A nanobody against a peptidase A2 domain-containing protein

The surface covered by this nanobody was a patch of two short strands and neighbouring loops on a peptidase A2 domain-containing protein from a Betaproteobacteria bacterium. All structures and binding outcomes here were computed, and none was measured.

Target sequence: MQSVSTYSPASPASIPRVSARLAPTFTTPRPEGHLVLIGLGSRSDHVFGYVLIDSGADYVVLSEHSGLGAGIALPSKPTTTLSGVGGSVPAALMRGIDLEFQGFHIKADVMFDYSNSVDPLFGRSGILALQDLGMDQKDWHWNR

Starting nanobody: EVQLVESGGGLVQAGGSLRLSCVASGIIANLDDAAWYRQPPGNERDWVATIWDGNPLYADSVKGRFTVSRDNAKNTLYLQMNSLEPEDTATYYCWDYDNRIWGQGTLVTVSS

Numbering runs sequentially along each chain, without an antibody scheme. At the start, the binder's Asp33 (CDR1) and Asp98 (CDR3) formed salt bridges with target Lys77, while its CDR2 and framework Trp47 lay against the strands. Each design was compared with the reference, the best design up to that point, initially the starting nanobody.

1. Binding under D33E, Y97R and D98E was predicted to be impaired. No reliable pose emerged. The binder's CDR3 residue Tyr97 had rested against target Lys77, Pro78 and Tyr114. Arginine may have been unwelcome beside the positive lysine, but the two lengthened acids could also have contributed.

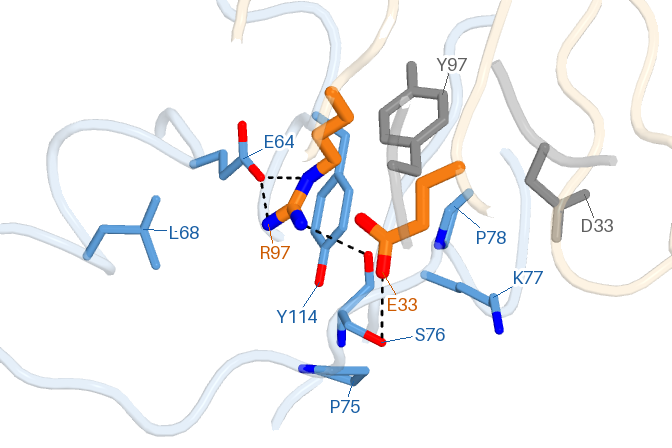
Y97R and D33E near target Lys77, Pro78 and Tyr114, with old side chains gray, new ones orange and target residues blue. Here and below, any dashes link polar atoms that lie close in one sampled model; the discussion ignores those that don't recur across predictions.

2. With T50I, Y58M and Y97W, the binder likely ranked below the reference. In CDR2, Thr50 had only grazed target Pro90, and Tyr58 target Ser88. Tryptophan kept position 97 aromatic but added bulk. The model could not place this binder convincingly, and no single change could be blamed.

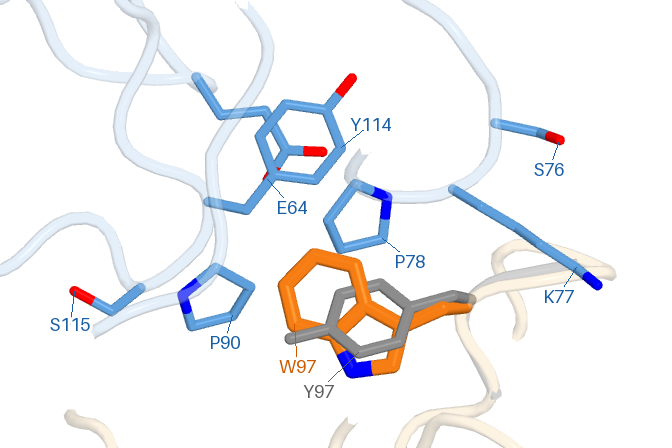
Y97W beside target Lys77, Pro78 and Tyr114.

3. For L57I with Y97L, predicted binding deteriorated. The CDR2 residue Leu57 had lain against target Thr81 and Pro90. Both replacements were hydrophobic, but one moved a branch toward the backbone and the other removed a ring. The resulting pose was uncertain.

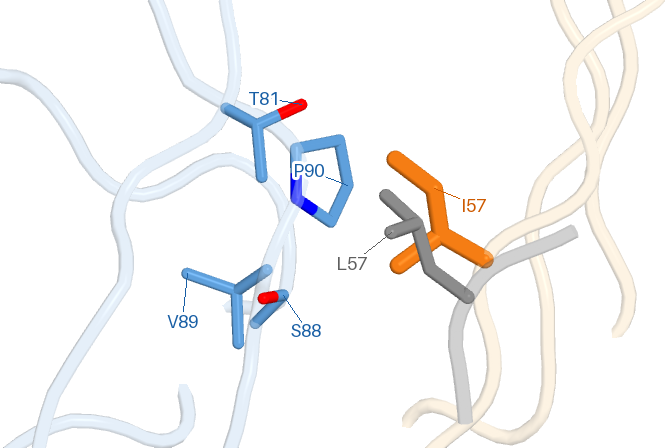
L57I near target Thr81 and Pro90.

4. The L57Y and R100F variant, set against the reference, was modelled as a weaker binder. Arg100 in CDR3 had hydrogen-bonded to the backbone of target Pro75, which a phenylalanine side chain cannot do. That loss or crowding at position 57 might have mattered, though no dependable pose was available to tell.

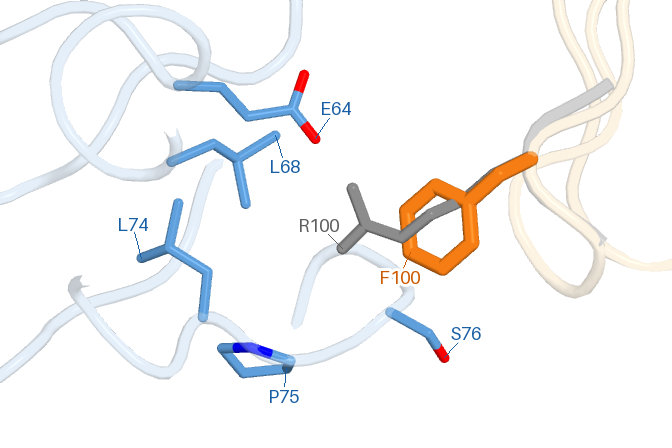
R100F near target Pro75, with the variant laid onto the earlier pose.

5. For the Y97I variant, predicted affinity fell. This lone change left the pose unresolved and implicated the binder's tyrosine directly. Hydrophobicity was apparently insufficient: a flat ring may fit against target Pro78 and the hydrocarbon stem of Lys77 better than a branched chain.

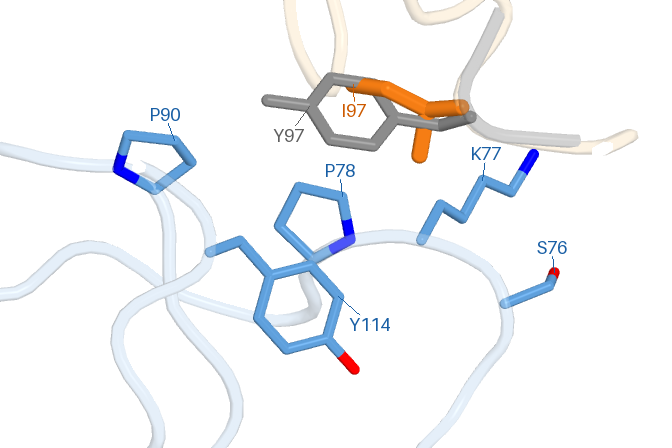
Y97I near target Lys77, Pro78 and Tyr114, with the variant laid onto the earlier pose.

6. Binding under Y97K was also expected to be impaired, again without a trustworthy pose. Charge repulsion from target Lys77 was possible, but neutral isoleucine had lost too, so the missing tyrosine was the simpler shared explanation.

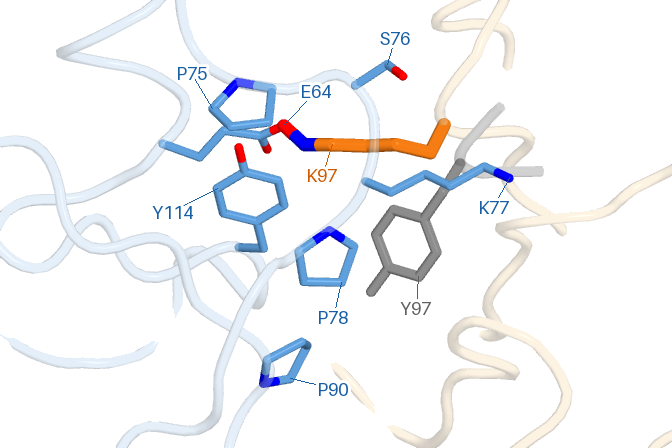
Y97K beside target Lys77, Pro78 and Tyr114.

7. With W52M, the binder likely ranked above the reference, and the change was carried forward. In CDR2, Trp52 had spanned target Pro78 through Thr81 and hydrogen-bonded to the Pro78 backbone. Methionine touched only Pro78. The contacts did not explain the gain, although a smaller side chain may have seated more easily.

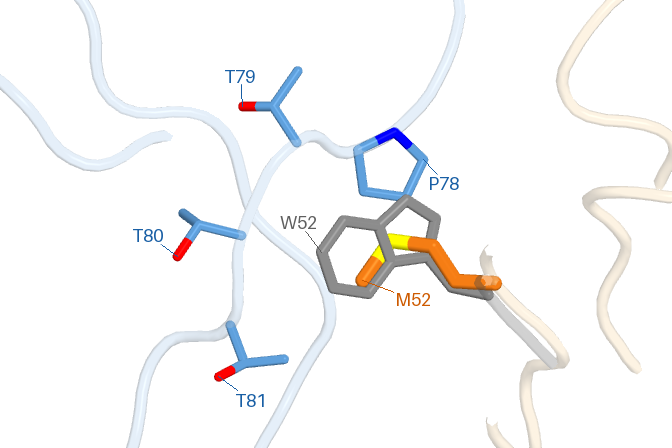
W52M against target Pro78 through Thr81.

8. For D33S, P56I and L57V, predicted binding improved, and all three entered the reference. The binder's Ser33 still touched target Lys77, without the salt bridge. Val57 met target Ser88 and Val89 in place of Thr81 and Pro90, while Met52 gained Thr80 and Thr81. Position 56 in CDR2 made no lasting contact before or after. CDR2 may have settled better across the strands, but the credit could not be divided.

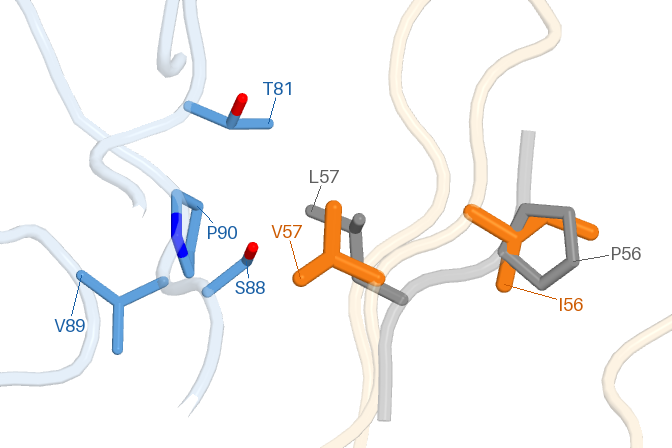
L57V and P56I near target Thr81, Ser88, Val89 and Pro90.

9. The T50Y variant was modelled as a much weaker binder than the reference. The binder's Thr50 by now sat against target Pro90, and tyrosine there gave no credible pose. The site probably had too little room for a ring.

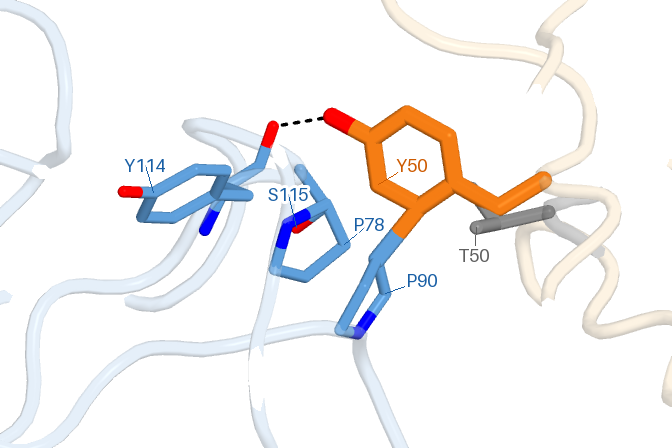
T50Y near target Pro78 and Pro90.

10. For the M52W and V57F variant, predicted affinity fell sharply. The binder's Trp52 regained its bond to the target Pro78 backbone, and Phe57 covered target Thr81 and Ser88 through Pro90. However, the pose shifted, and binder Asp98 lost a hydrogen bond it had been making to target Ser76. The two bulky residues may have gained local contact at the expense of overall fit.

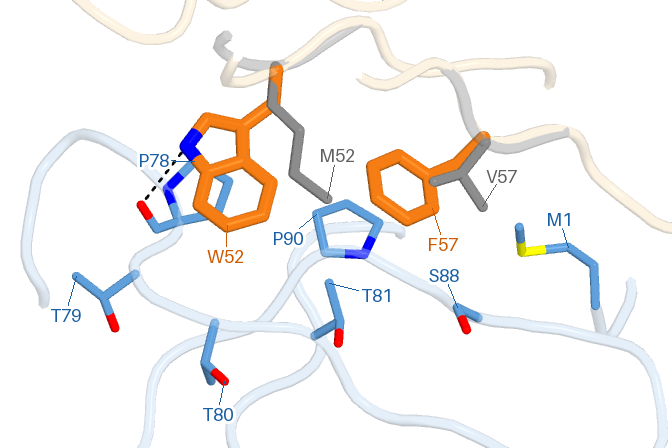
M52W and V57F near target Pro78, Thr81 and Pro90, with the old binder laid onto the new pose.

11. Binding under S33E and R100Q was predicted to be severely impaired. The binder's Glu33 restored a salt bridge to target Lys77. Its Gln100 hydrogen-bonded to the backbone of target Ser76, which Arg100 had by then only brushed. Meanwhile, Asp98 lost its bond to Ser76, and Val57 lost target Ser88. The new polar contacts seemingly did not compensate.

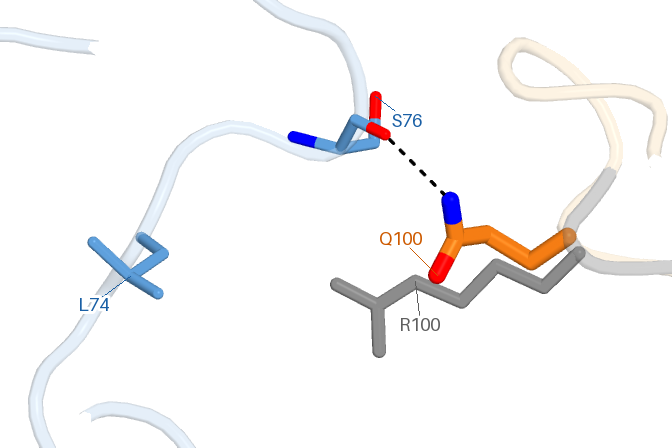
R100Q beside target Leu74 and Ser76.

12. With V57S and D98Q, the binder likely ranked far below the reference. Its pose could not be settled. Serine offered less nonpolar surface to target Val89, and glutamine replaced the acid that had bonded to target Ser76. Either could have been costly.

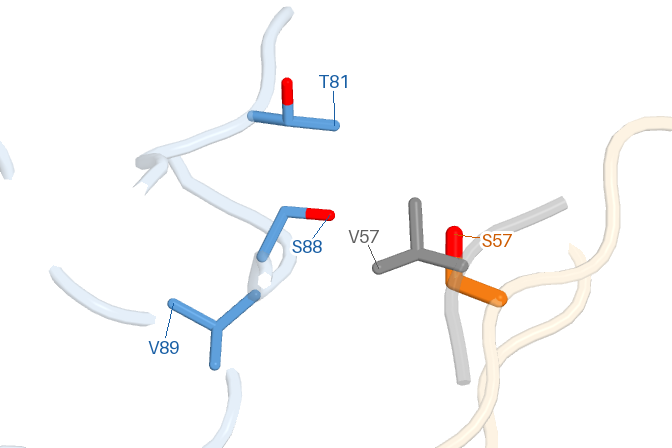
V57S near target Thr81, Ser88 and Val89.

13. For S33D, Y97A and D98E, predicted binding deteriorated greatly, with no reliable pose. Alanine removed the ring that had lain against target Lys77, Pro78 and Tyr114. This agreed with earlier losses at binder position 97, though the restored acid at 33 and the longer one at 98 may have shared responsibility.

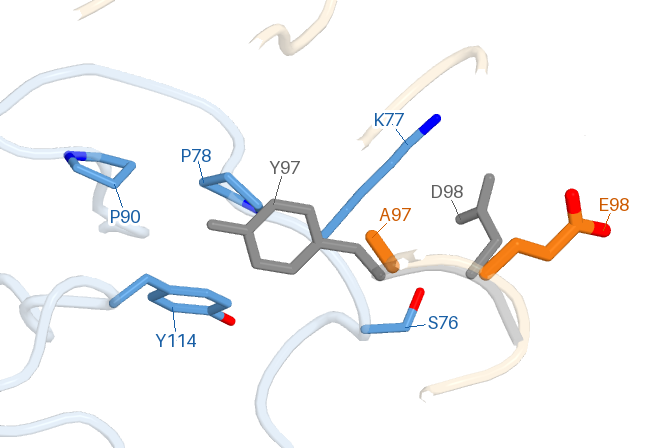
Y97A and D98E near target Ser76, Lys77 and Pro78, with the variant laid onto the earlier pose.

14. The T50V variant was modelled as a weaker binder than the reference. Valine kept target Pro90 and added Pro78, but the pose moved. The binder's Trp47 traded target Ser115 for Ser88, Met52 traded Thr81 for Thr79, and Ser33 left Lys77. Since valine is about threonine's size, the hydroxyl may have mattered as well as compactness.

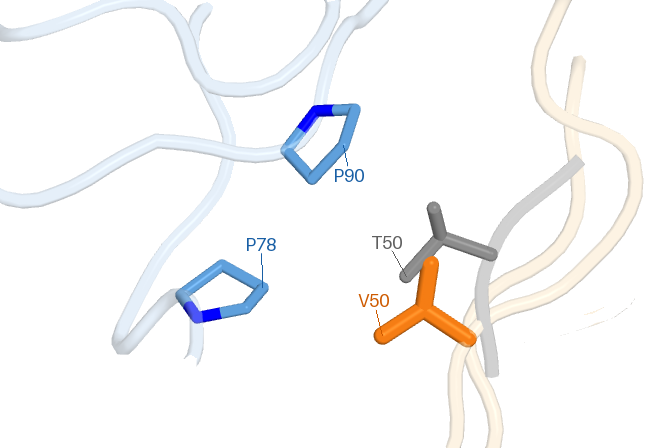
T50V beside target Pro78 and Pro90.

15. For the M52F and R100K variant, predicted affinity rose, and both changes were kept. The binder's Phe52 lay along target Pro78, Thr79 and Thr80, giving up methionine's contacts with Thr81 and Pro90. Lys100 just grazed target Ser76. Binder Tyr97 lost target Tyr114, and Asp98 lost its Ser76 bond, so neither contact was indispensable. A ring smaller than tryptophan's may have suited the strand, but its effect was not isolated.

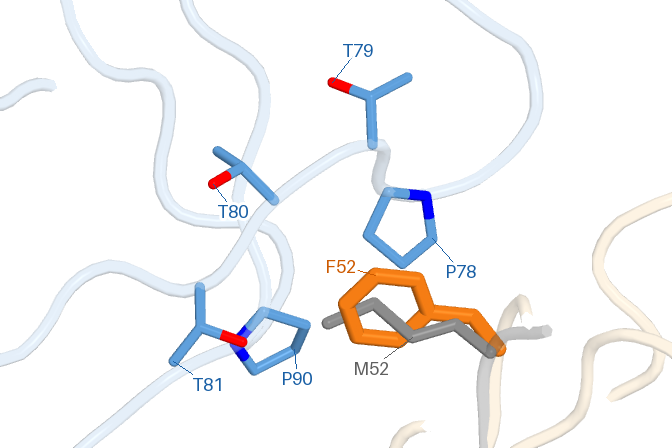
M52F near target Pro78, Thr79, Thr80, Thr81 and Pro90.

Design 15 was the best overall, carrying D33S, W52F, P56I, L57V and R100K. It was predicted to bind far better than the starting nanobody, with moderate confidence in the modelled interface.

Final nanobody: EVQLVESGGGLVQAGGSLRLSCVASGIIANLDSAAWYRQPPGNERDWVATIFDGNIVYADSVKGRFTVSRDNAKNTLYLQMNSLEPEDTATYYCWDYDNKIWGQGTLVTVSS

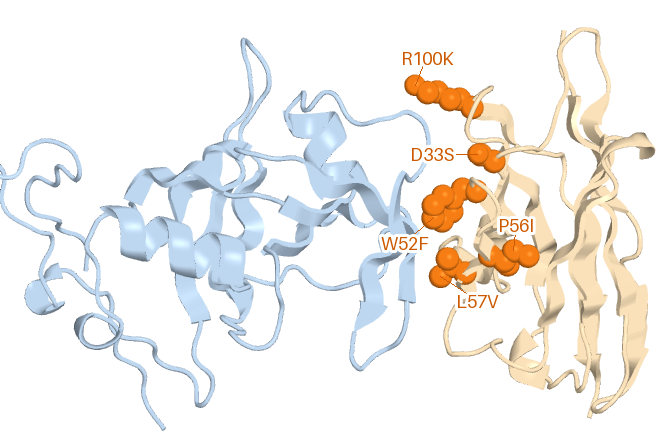
The whole final complex, with the target pale blue, the binder pale orange and side chains that differ from the start as orange spheres.

The predictions favored a binder with tyrosine at 97 against target Lys77 and Pro78, and threonine at 50 against target Pro90. Along target Pro78 to Thr80, they favored a medium-sized hydrophobic residue at 52, methionine or phenylalanine, over tryptophan. The best designs had a compact valine at 57 against target Ser88 and Val89, although it was never tested alone.

The binder's framework also carried the interface, through two aromatics that were never varied: Trp47 against target Val89, Pro90 and Ser115, and Tyr37 hydrogen-bonded to the target Tyr114 backbone. Serine sufficed at 33, with binder Asp53 supplying the final salt bridge to target Lys77. The predictions argued against replacing Tyr97 or Thr50 and, less firmly, against aromatics at 57 or replacing Asp98. Extra contacts alone were a poor guide, since several designs gained them and still fell in predicted binding.